# Tuning an antibody against a Streptomyces Mtc1 family protein

The starting design was an antibody Fv, a pair of heavy and light variable domains, modelled against an Mtc1 family protein from Streptomyces.

Target sequence: MAWTWRFETADGSETTPAVTPEEFTTQGDAESWIGEYWKELLEGGTERVKLSDDSGTELYAMSLREALDA

Starting design: VH: QVQLVQSGAEVKKPGSSVKVSCKASGGSSGLYVISWVRQAPGQGLEYLGWIIEAFDLTKYNEKFKGRVTITADKSTSTAYMELSSLRSEDTAVYYCARRGLFYSETEDYGEYWGQGTMVTVSS VL: DVVMTQSPLSLPVTLGQPASISCRSSQSLRSDFYGFPFYWFQQRPGQSPRRLIYKMSNRDSGVPDRFSGSGSGTDFTLKISRVEAEDVGVYYCMQSKYMPGTFGQGTKLEIK

Folding the sequences together gives this model.
Amino acid sequence: MAWTWRFETADGSETTPAVTPEEFTTQGDAESWIGEYWKELLEGGTERVKLSDDSGTELYAMSLREALDA
Amino acid sequence: QVQLVQSGAEVKKPGSSVKVSCKASGGSSGLYVISWVRQAPGQGLEYLGWIIEAFDLTKYNEKFKGRVTITADKSTSTAYMELSSLRSEDTAVYYCARRGLFYSETEDYGEYWGQGTMVTVSS
Amino acid sequence: DVVMTQSPLSLPVTLGQPASISCRSSQSLRSDFYGFPFYWFQQRPGQSPRRLIYKMSNRDSGVPDRFSGSGSGTDFTLKISRVEAEDVGVYYCMQSKYMPGTFGQGTKLEIK
């Protein structure tokens, strides 16, 4: 019933994020949260994040490292 | 699906500034890179810089040191590039391009280019 | 700045024949964390550039499978297996590992 992030290392293994997220009621709020904390997450060992919608379906993945290299 | 529409051609005098707009239609997420690239007549492509509005992150080609400013307005889905202290060698077609920061089996992961904006700098 | 050197700069090709364009970077583009930030673009006459290949070998949506990209650290290749009339234009390689992103000089493909 909520938008959620999964946090991964570069090889796709799940990792514990440096910042613990809330559950989000909208996609926009989830994306804004990543925009606020992406640097701390990356410094804390998170390389990739995956967004699941409010039905639990994975919507997309994003590389935090690639955003820096863009 | 996504279209980028740029503002119209401009004729400018040396020393002035130009601000080119790039409006996206059809996009909704804020996780995009908007890049600006120029092409002088008969020449190749040159990167000016880019913005990720969602990360409050902007980077510039150092060649343009202090002359280029890239901004975005999320409420209107519009990005802007302003080039100041114009010189005759700044005459070029200026393009915006947008690409997603994400990967998806179910969403279009593409790059879209605006139609270009001719900026002519002459005395 | 990373220098991207394309070869050839002019490529006349017979319709239906293969074509190959090379690009060499002055520094390795291998990323330990995320593949290759290396791209191929097509610019048809009078049009905006269009990305064909991203991350060295992935075709963008809508790009025909006759286009393929390959390479290693500093040496990259775009191949067109059978050239068609709509392939006429200028092709640019591009790297985004190092700021600023830089393009090759372009390769003009034309039907002879």
């Amino acid at each position: 019933m909520a938008w959620t992030w999964r946090f991964e290392t570069a090889d796709g293994s799940e990792t514990t994020p440096a910042v613990t997220p809330e559950e989000f009621t909208t996609q926009g709020d989830a994306e804004s949260w990543i925009g606020e904390y992406w640097k701390e997450l990356l410094e804390g060992g998170t390389e990739r994040v995956k967004l699941s919608d409010d039905s639990g379906t994975e919507l997309y993945a994003m590389s935090l490292r690639e955003a820096l290299d863009a | 699906q996504v279209q980028l529409v740029q503002s119209g051609a401009e004729v400018k005098k040396p020393g002035s500034s130009v601000k080119v707009s790039c409006k996206a239609s059809g996009g909704s997420s804020g996780l995009y890179v908007i890049s600006w690239v120029r092409q002088a007549p008969g020449q190749g492509l040159e990167y000016l810089g880019w913005i990720i509005e969602a990360f409050d992150l902007t980077k510039y080609n150092e060649k343009f040191k202090g002359r280029v400013t890239i901004t975005a307005d999320k409420s209107t889905s519009t990005a802007y590039m302003e080039l100041s202290s114009l010189r005759s060698e700044d005459t070029a077609v200026y393009y915006c391009a947008r690409r997603g920061l994400f990967y998806s089996e179910t969403e279009d992961y593409g790059e879209y280019w605006g139609q270009g904006t001719m900026v002519t700098v002459s005395s | 700045d990373v220098v991207m050197t394309q070869s050839p700069l002019s490529l006349p090709v017979t319709l239906g024949q293969p074509a190959s364009i090379s690009c060499r970077s002055s520094q390795s583009l291998r990323s330990d964390f995320y593949g290759f930030p290396f791209y191929w673009f097509q610019q048809r006459p009078g049009q905006s550039p269009r990305r064909l290949i991203y991350k060295m070998s992935n075709r963008d949506s809508g790009v025909p499978d006759r286009f393929s990209g390959s390479g290693s650290g500093t040496d990259f290749t775009l191949k067109i297996s059978r050239v068609e009339a709509e392939d006429v234009g200028v092709y640019y390689c591009m790297q985004s590992k190092y700021m600023p992103g830089t393009f090759g000089q372009g390769t003009k493909l034309e039907i002879k």

Antibody residues carry H: or L: for the heavy or light chain and are numbered sequentially along each; residues without a prefix belong to the target. All structures and binding effects here are computed estimates that experiments would have to confirm.

The antibody sat across two target helices and a strand. In CDR-H2, H:F55 lay against I34, G35, W38 and M62, with H:L57 on W38, H:I52 on A67 and H:W50 on A70. In CDR-H1, H:S29 hydrogen-bonded to E31, which H:L31 also touched. CDR-H3 followed the strand, placing H:L101 against M62 and A67, H:F102 against Y60, and the backbone of H:Y103 in a hydrogen bond with that of A61. From the light chain, L:Y34 met S63 and E66, and L:K55 formed a salt bridge with E66.

## Round 1: H:L31V

H:L31V was predicted to weaken binding. The CDR-H1 leucine had reached E31, Y60 and M62, whereas the valine variant could not be placed reliably on the target. Valine is shorter and branches close to the backbone, so it may have been unable to span that surface.

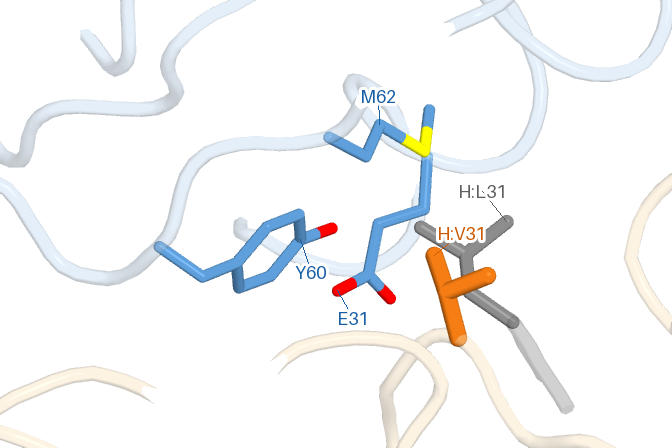
H:L31V beside target E31, Y60 and M62, with the old side chain gray, the new one orange and target residues blue. In every panel, a dashed line is a polar contact in that particular model; a bond that most other predictions lack is treated as absent in the text.

## Round 2: H:F55H, H:F102V, H:S104T

With H:F55H, H:F102V and H:S104T, predicted binding was weaker. The phenylalanines had covered the patch around W38 and the ring of Y60, while H:S104 had only grazed L59. No dependable complex emerged. A more polar histidine and a smaller valine probably buried less hydrophobic surface, though their effects could not be separated.

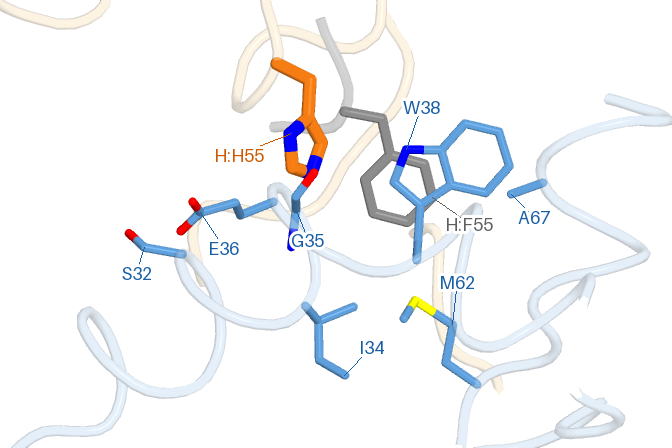
H:F55H laid onto the earlier design's pose, near target I34, G35, W38 and M62.

## Round 3: H:S29N, H:F55L, L:K55N

Combining H:S29N, H:F55L and L:K55N also weakened predicted binding. These substitutions altered the hydrogen-bond partner of E31, removed the ring beside W38 and neutralized the charge facing E66. Any of them could have been costly, and the variant's position was too uncertain to reveal new contacts.

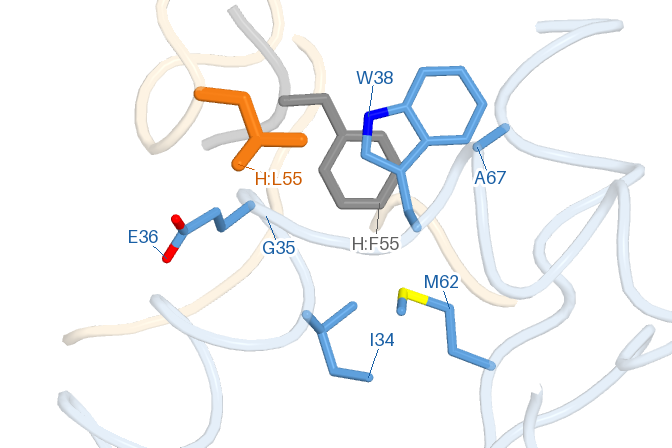
H:F55L overlaid on the earlier pose, with target I34, G35, W38 and M62.

## Round 4: H:F55N

On its own, H:F55N gave weaker predicted binding. A small polar amide replaced the ring that had covered I34, G35, W38 and M62, and the model no longer settled on a binding arrangement. This isolated H:F55 as important, probably because that patch needed a broad nonpolar partner.

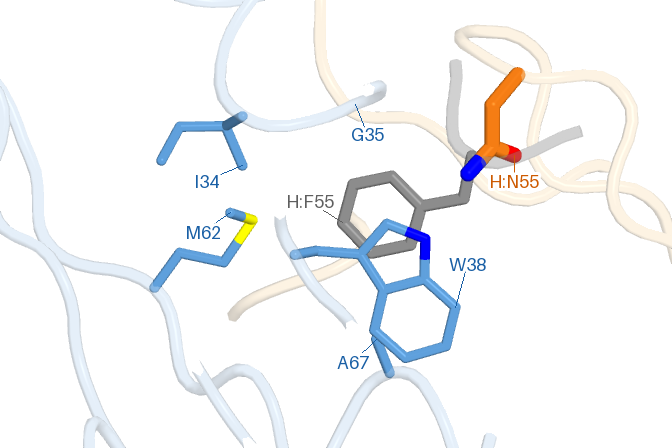
H:F55N superimposed on the earlier pose, facing target I34, W38 and M62.

## Round 5: H:F55Q

Predicted binding was weaker with H:F55Q too. Glutamine reaches one carbon farther than asparagine, yet no trustworthy contacts replaced those of the ring. Extra length apparently could not compensate for putting an amide against hydrophobic side chains.

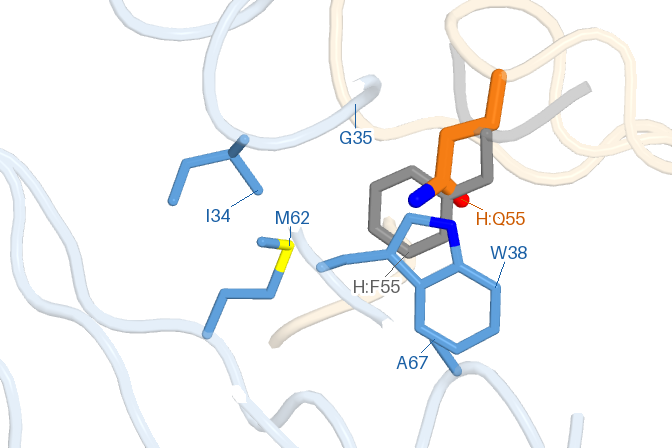
H:F55Q laid onto the earlier pose, beside target I34, W38 and M62.

## Round 6: H:L57M, L:F33R, L:S96D

Together, H:L57M, L:F33R and L:S96D were predicted to weaken binding. H:L57 had rested on W38, L:F33 had lacked a stable partner, and L:S96 had skimmed D69 and A70. The new contacts could not be established. Repulsion between the introduced aspartate and D69 was one possible cause, and a more flexible side chain at W38 another.

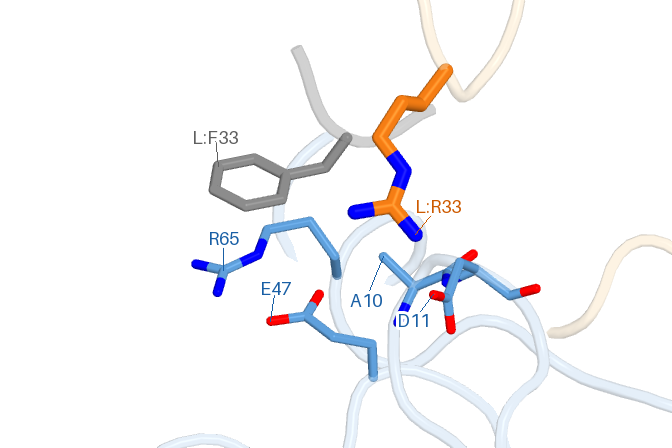
L:F33R overlaid on the earlier pose, near target A10, D11, E47 and R65.

## Round 7: H:A54V, H:F102I, L:Y34G

The variant with H:A54V, H:F102I and L:Y34G had weaker predicted binding, so the starting design remained the current lead. H:A54 had only brushed G35, but H:F102 had leaned on Y60 and L:Y34 on S63 and E66. Losing both rings plausibly cost packing, and glycine may have loosened CDR-L1, although there was no reliable complex to inspect.

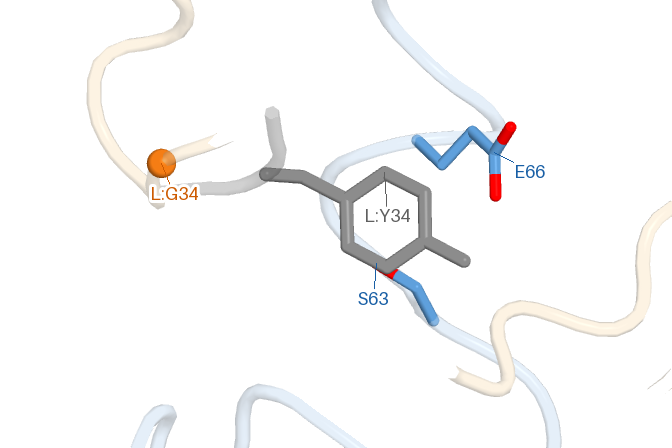
L:Y34G superimposed on the earlier pose, with target S63 and E66.

## Round 8: H:F102Y

H:F102Y made predicted binding much stronger, and this variant became the current lead. Tyrosine kept the ring against Y60 while adding a hydroxyl. Elsewhere, the backbone of H:G30 gained a hydrogen bond to E31, L:F33 met E47, and L:Y34 hydrogen-bonded to D69.

The hydroxyl had no evident bonding partner on the target, so the local contacts did not explain the size of the gain. It may have suited a partly exposed site and helped the whole antibody seat better.

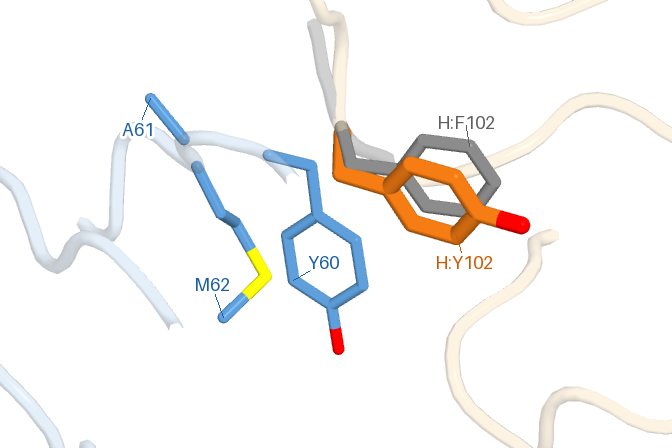
H:F102Y beside target Y60, A61 and M62.

## Round 9: H:S29N, L:D32W, L:M99D

Against the new lead, H:S29N, L:D32W and L:M99D left predicted binding much weaker. H:S29 had bonded to E31, L:D32 had made no lasting contact, and L:M99 had lightly touched A70. The variant could not be positioned with confidence. A disturbed bond to E31, extra bulk in CDR-L1 or a negative charge near the target's acidic end could each have contributed.

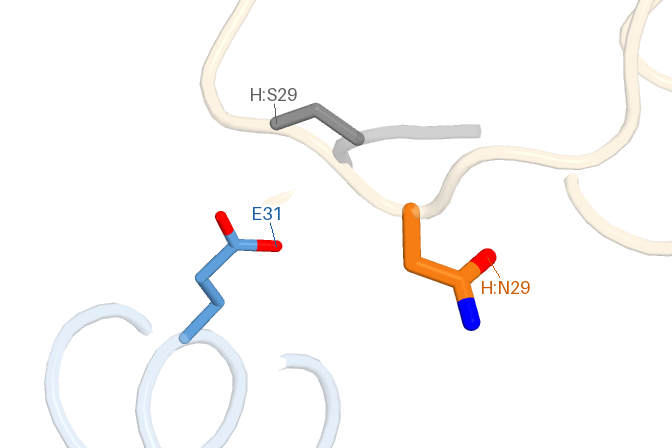
H:S29N laid onto the earlier pose, next to target E31.

## Round 10: H:L101P, L:F33V, L:S96R

H:L101P, L:F33V and L:S96R were predicted to weaken binding greatly. Proline kept the leucine's contact with M62 but lost A67. Valine gave up the phenylalanine's contacts with E47 and R65 and merely grazed E66, while arginine pressed against A70.

The antibody shifted, bringing H:R99 and L:M99 to A70 and H:Y109 to Y60. However, H:Y102 left Y60, and the backbone hydrogen bonds from H:Y103 to A61 and H:G30 to E31 disappeared. Proline restricts backbone shape and may have pulled CDR-H3 off the strand, though it was not tested alone.

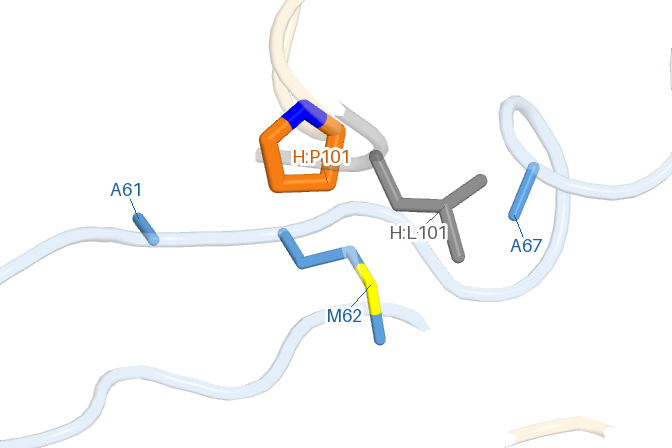
H:L101P with target A61, M62 and A67.

## Round 11: H:I52L, L:F33L, L:Y39L

Predicted binding was weaker after H:I52L, L:F33L and L:Y39L. Each leucine engaged less than its predecessor: H:L52 scarcely reached A67, L:L33 lost E47 and R65, and L:L39 lost a faint contact with E66. L:Y34 also exchanged its hydrogen bond to D69 for contact with S63. A new bond from H:S104 to the backbone of target L59 apparently did not offset these losses.

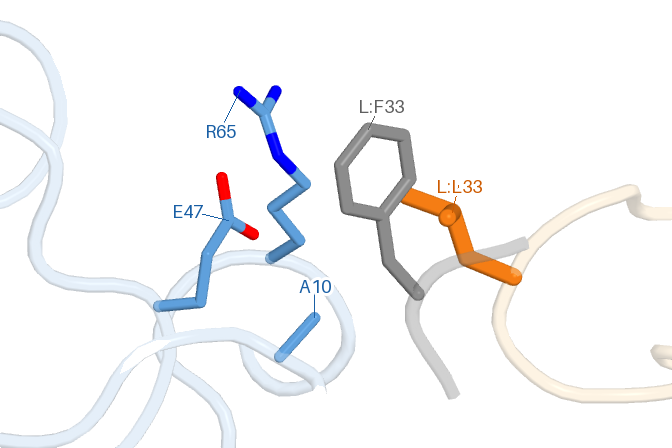
L:F33L near target A10, E47 and R65.

## Round 12: H:G30K, L:F33Y, L:G101K

H:G30K, L:F33Y and L:G101K strengthened predicted binding, and all three entered the current lead. H:K30 kept the glycine's backbone bond to E31, lay against G28, and added hydrogen bonds to S32 and the G28 backbone. In CDR-L3, L:K101 bonded to the backbone of A70, where glycine had made no stable contact.

L:Y33 lost the contacts with E47 and R65, and H:I52 and H:S104 eased away from A67 and Y60. Meanwhile H:V33 reached A70, H:Y102 reached M62, and L:Y34 bonded to the R65 backbone. The lysines plausibly helped by offering long, positively charged hydrogen-bond donors to an acidic target, but no substitution was isolated.

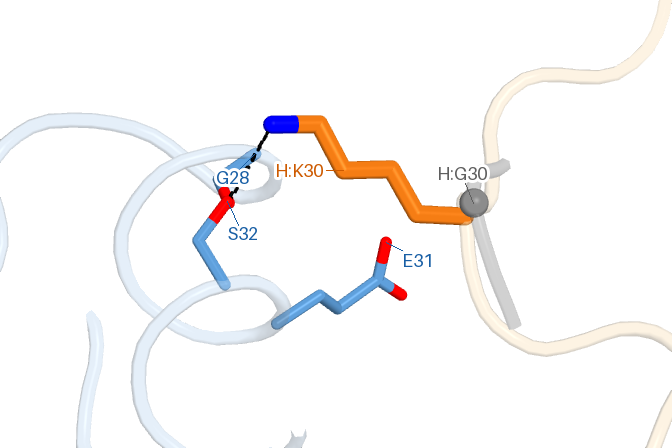
H:G30K beside target G28, E31 and S32.

## Round 13: H:S29D

The single substitution H:S29D was predicted to weaken binding. Serine had hydrogen-bonded to E31, whereas aspartate hardly met it, as might be expected when a hydroxyl donor gives way to a like charge. Nearby, H:K30 lost its bond to G28 and H:L31 left Y60; farther off, L:Y34 lost its bond to R65. Added contacts at A67, L68 and, through H:S104, Y60 seemed insufficient to compensate.

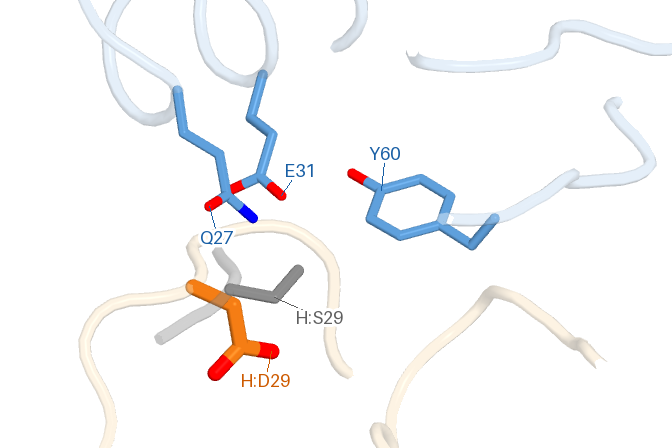
H:S29D with target Q27, E31 and Y60.

## Round 14: H:A54S, H:Y102F, H:S104R

Weaker predicted binding followed H:A54S, H:Y102F and H:S104R. H:S54 brushed G35 as alanine had, and H:R104 made firmer contact with Y60 than serine had. The restored phenylalanine kept Y60 but lost M62. Because round 8 had isolated the advantage of tyrosine, this reversal was the likeliest cause.

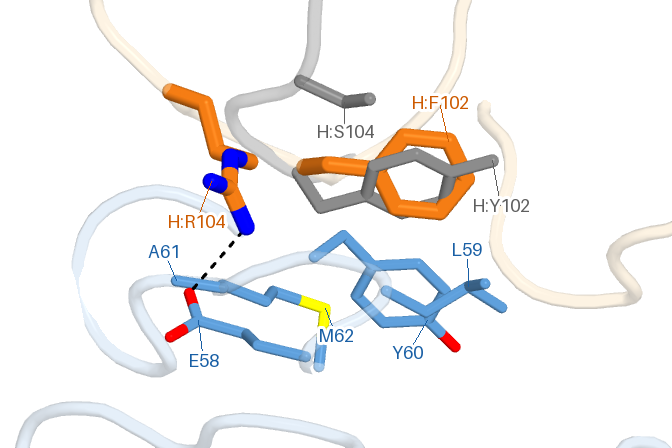
H:Y102F and H:S104R alongside target L59, Y60, A61 and M62.

## Round 15: H:W50V, H:F55V, H:R99V

With H:W50V, H:F55V and H:R99V, predicted binding was far weaker. H:W50 had covered L68 and A70 and bonded to the A70 backbone, H:F55 had filled the patch around W38, and H:R99 had just reached A70. No convincing complex remained. Valine probably could not fill the space left by either aromatic residue, and its side chain cannot donate tryptophan's hydrogen bond.

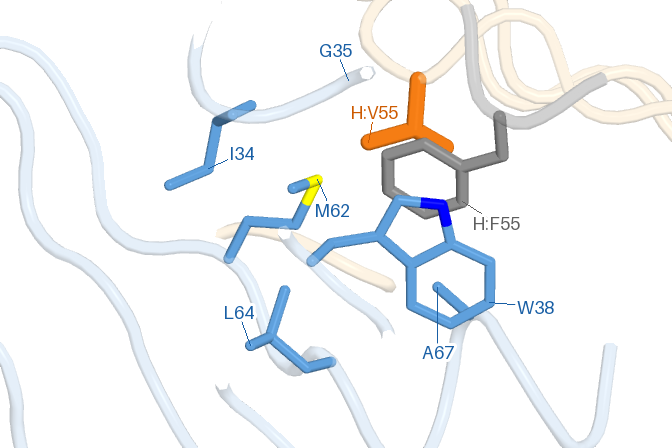
H:F55V with target I34, G35, W38 and M62.

## Round 16: H:E107K, L:K97R, L:Y98H

H:E107K, L:K97R and L:Y98H were predicted to strengthen binding and were carried into the current lead. None of the original residues had held a steady contact. Afterward, L:R97 in CDR-L3 formed a salt bridge with D69, while H:K107 and L:H98 remained unengaged. L:Y33 settled against E47 and L:K101 against A70, although H:V33 left A70 and L:Y34 lost its bond to R65.

Arginine's broad charged group suits a carboxylate, and replacing glutamate with lysine may have improved long-range attraction to the acidic target. The credit belonged to the set as a whole.

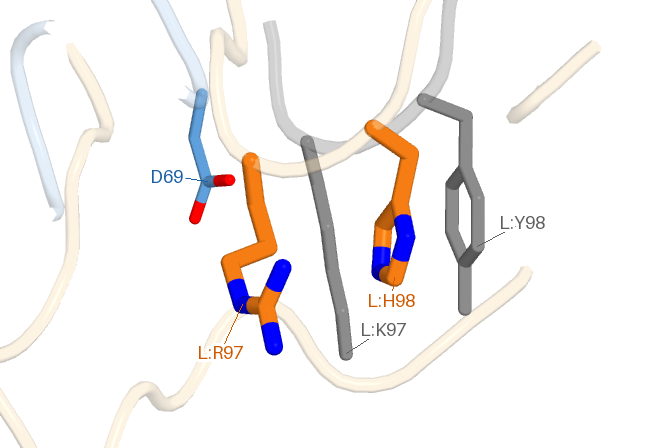
L:K97R and L:Y98H with target D69.

## Round 17: H:A54V

H:A54V left predicted binding about the same, and the current lead was kept. Alanine had grazed G35, and valine extended that light touch to E31 and S32. H:V33 gained contact with A70 and H:W50 with L68, while the L:R97 salt bridge vanished. Either these changes balanced, or that bridge contributed little.

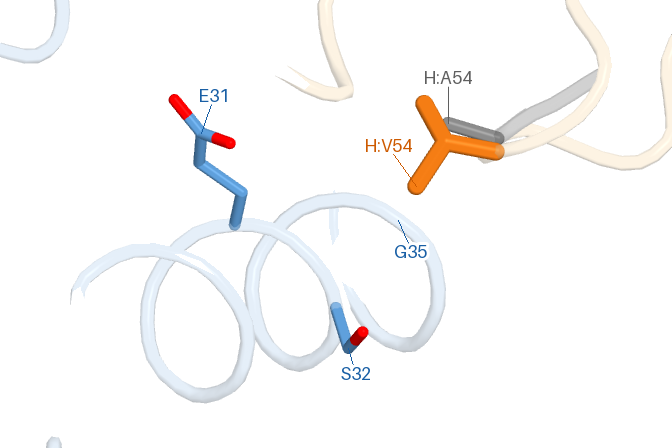
H:A54V near target E31, S32 and G35.

## Round 18: H:A54V, H:T106N, L:M99S

Predicted binding was essentially unchanged by H:A54V, H:T106N and L:M99S, and they were not kept. Valine again skimmed the helix, and the other two positions had no stable target contact before or after. H:V33 and H:I52 replaced L:K101 in lying against A70, L:Y33 left E47, and the L:R97 salt bridge was again absent. These peripheral contacts appeared able to rearrange at little cost.

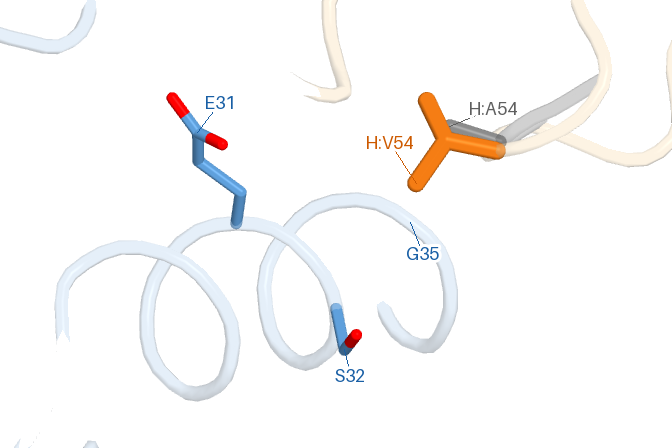
H:A54V in the round 18 variant, beside target E31, S32 and G35.

## The final design

The best design was the lead from round 16, with much stronger predicted binding than the start and a confidently modelled interface. It carried H:G30K, H:F102Y, H:E107K, L:F33Y, L:K97R, L:Y98H and L:G101K.

Final design: VH: QVQLVQSGAEVKKPGSSVKVSCKASGGSSKLYVISWVRQAPGQGLEYLGWIIEAFDLTKYNEKFKGRVTITADKSTSTAYMELSSLRSEDTAVYYCARRGLYYSETKDYGEYWGQGTMVTVSS VL: DVVMTQSPLSLPVTLGQPASISCRSSQSLRSDYYGFPFYWFQQRPGQSPRRLIYKMSNRDSGVPDRFSGSGSGTDFTLKISRVEAEDVGVYYCMQSRHMPKTFGQGTKLEIK

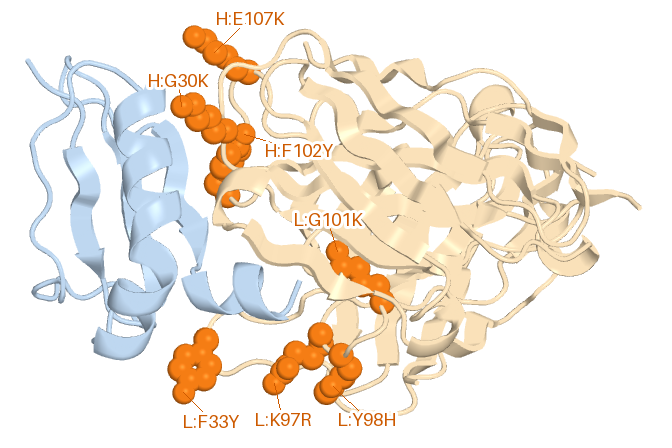
The whole final complex, with the target pale blue, the antibody pale orange and side chains that differ from the start as orange spheres.

## What this target wants from a binder

The predictions favored a hydrophobic center, with phenylalanine at H:55 against I34, G35, W38, M62 and A67, supported by H:L31, H:W50, H:I52, H:L57 and H:L101. Along the strand, they favored tyrosine at H:102 over Y60 and M62, the only gain traced to a single substitution, with the H:Y103 backbone paired to A61.

Around that center, the favored designs offered hydrogen-bond donors and positive charges. H:S29 and H:K30 served the helix around E31, L:Y39 and L:K55 met E66, L:Y34 and L:R97 met D69, and L:K101 reached A70. The added basic residues arrived in groups, so their individual value remained uncertain, especially as the L:R97 bridge could disappear without a net predicted penalty.

The predictions argued against polar amides at H:55, a shorter valine at H:31 and an acid at H:29 facing E31. Combinations that stripped aromatic rings from the interface or put proline at H:101 also fared poorly, whereas valine at H:54 and the modest changes at H:106 and L:99 were tolerated without predicted benefit.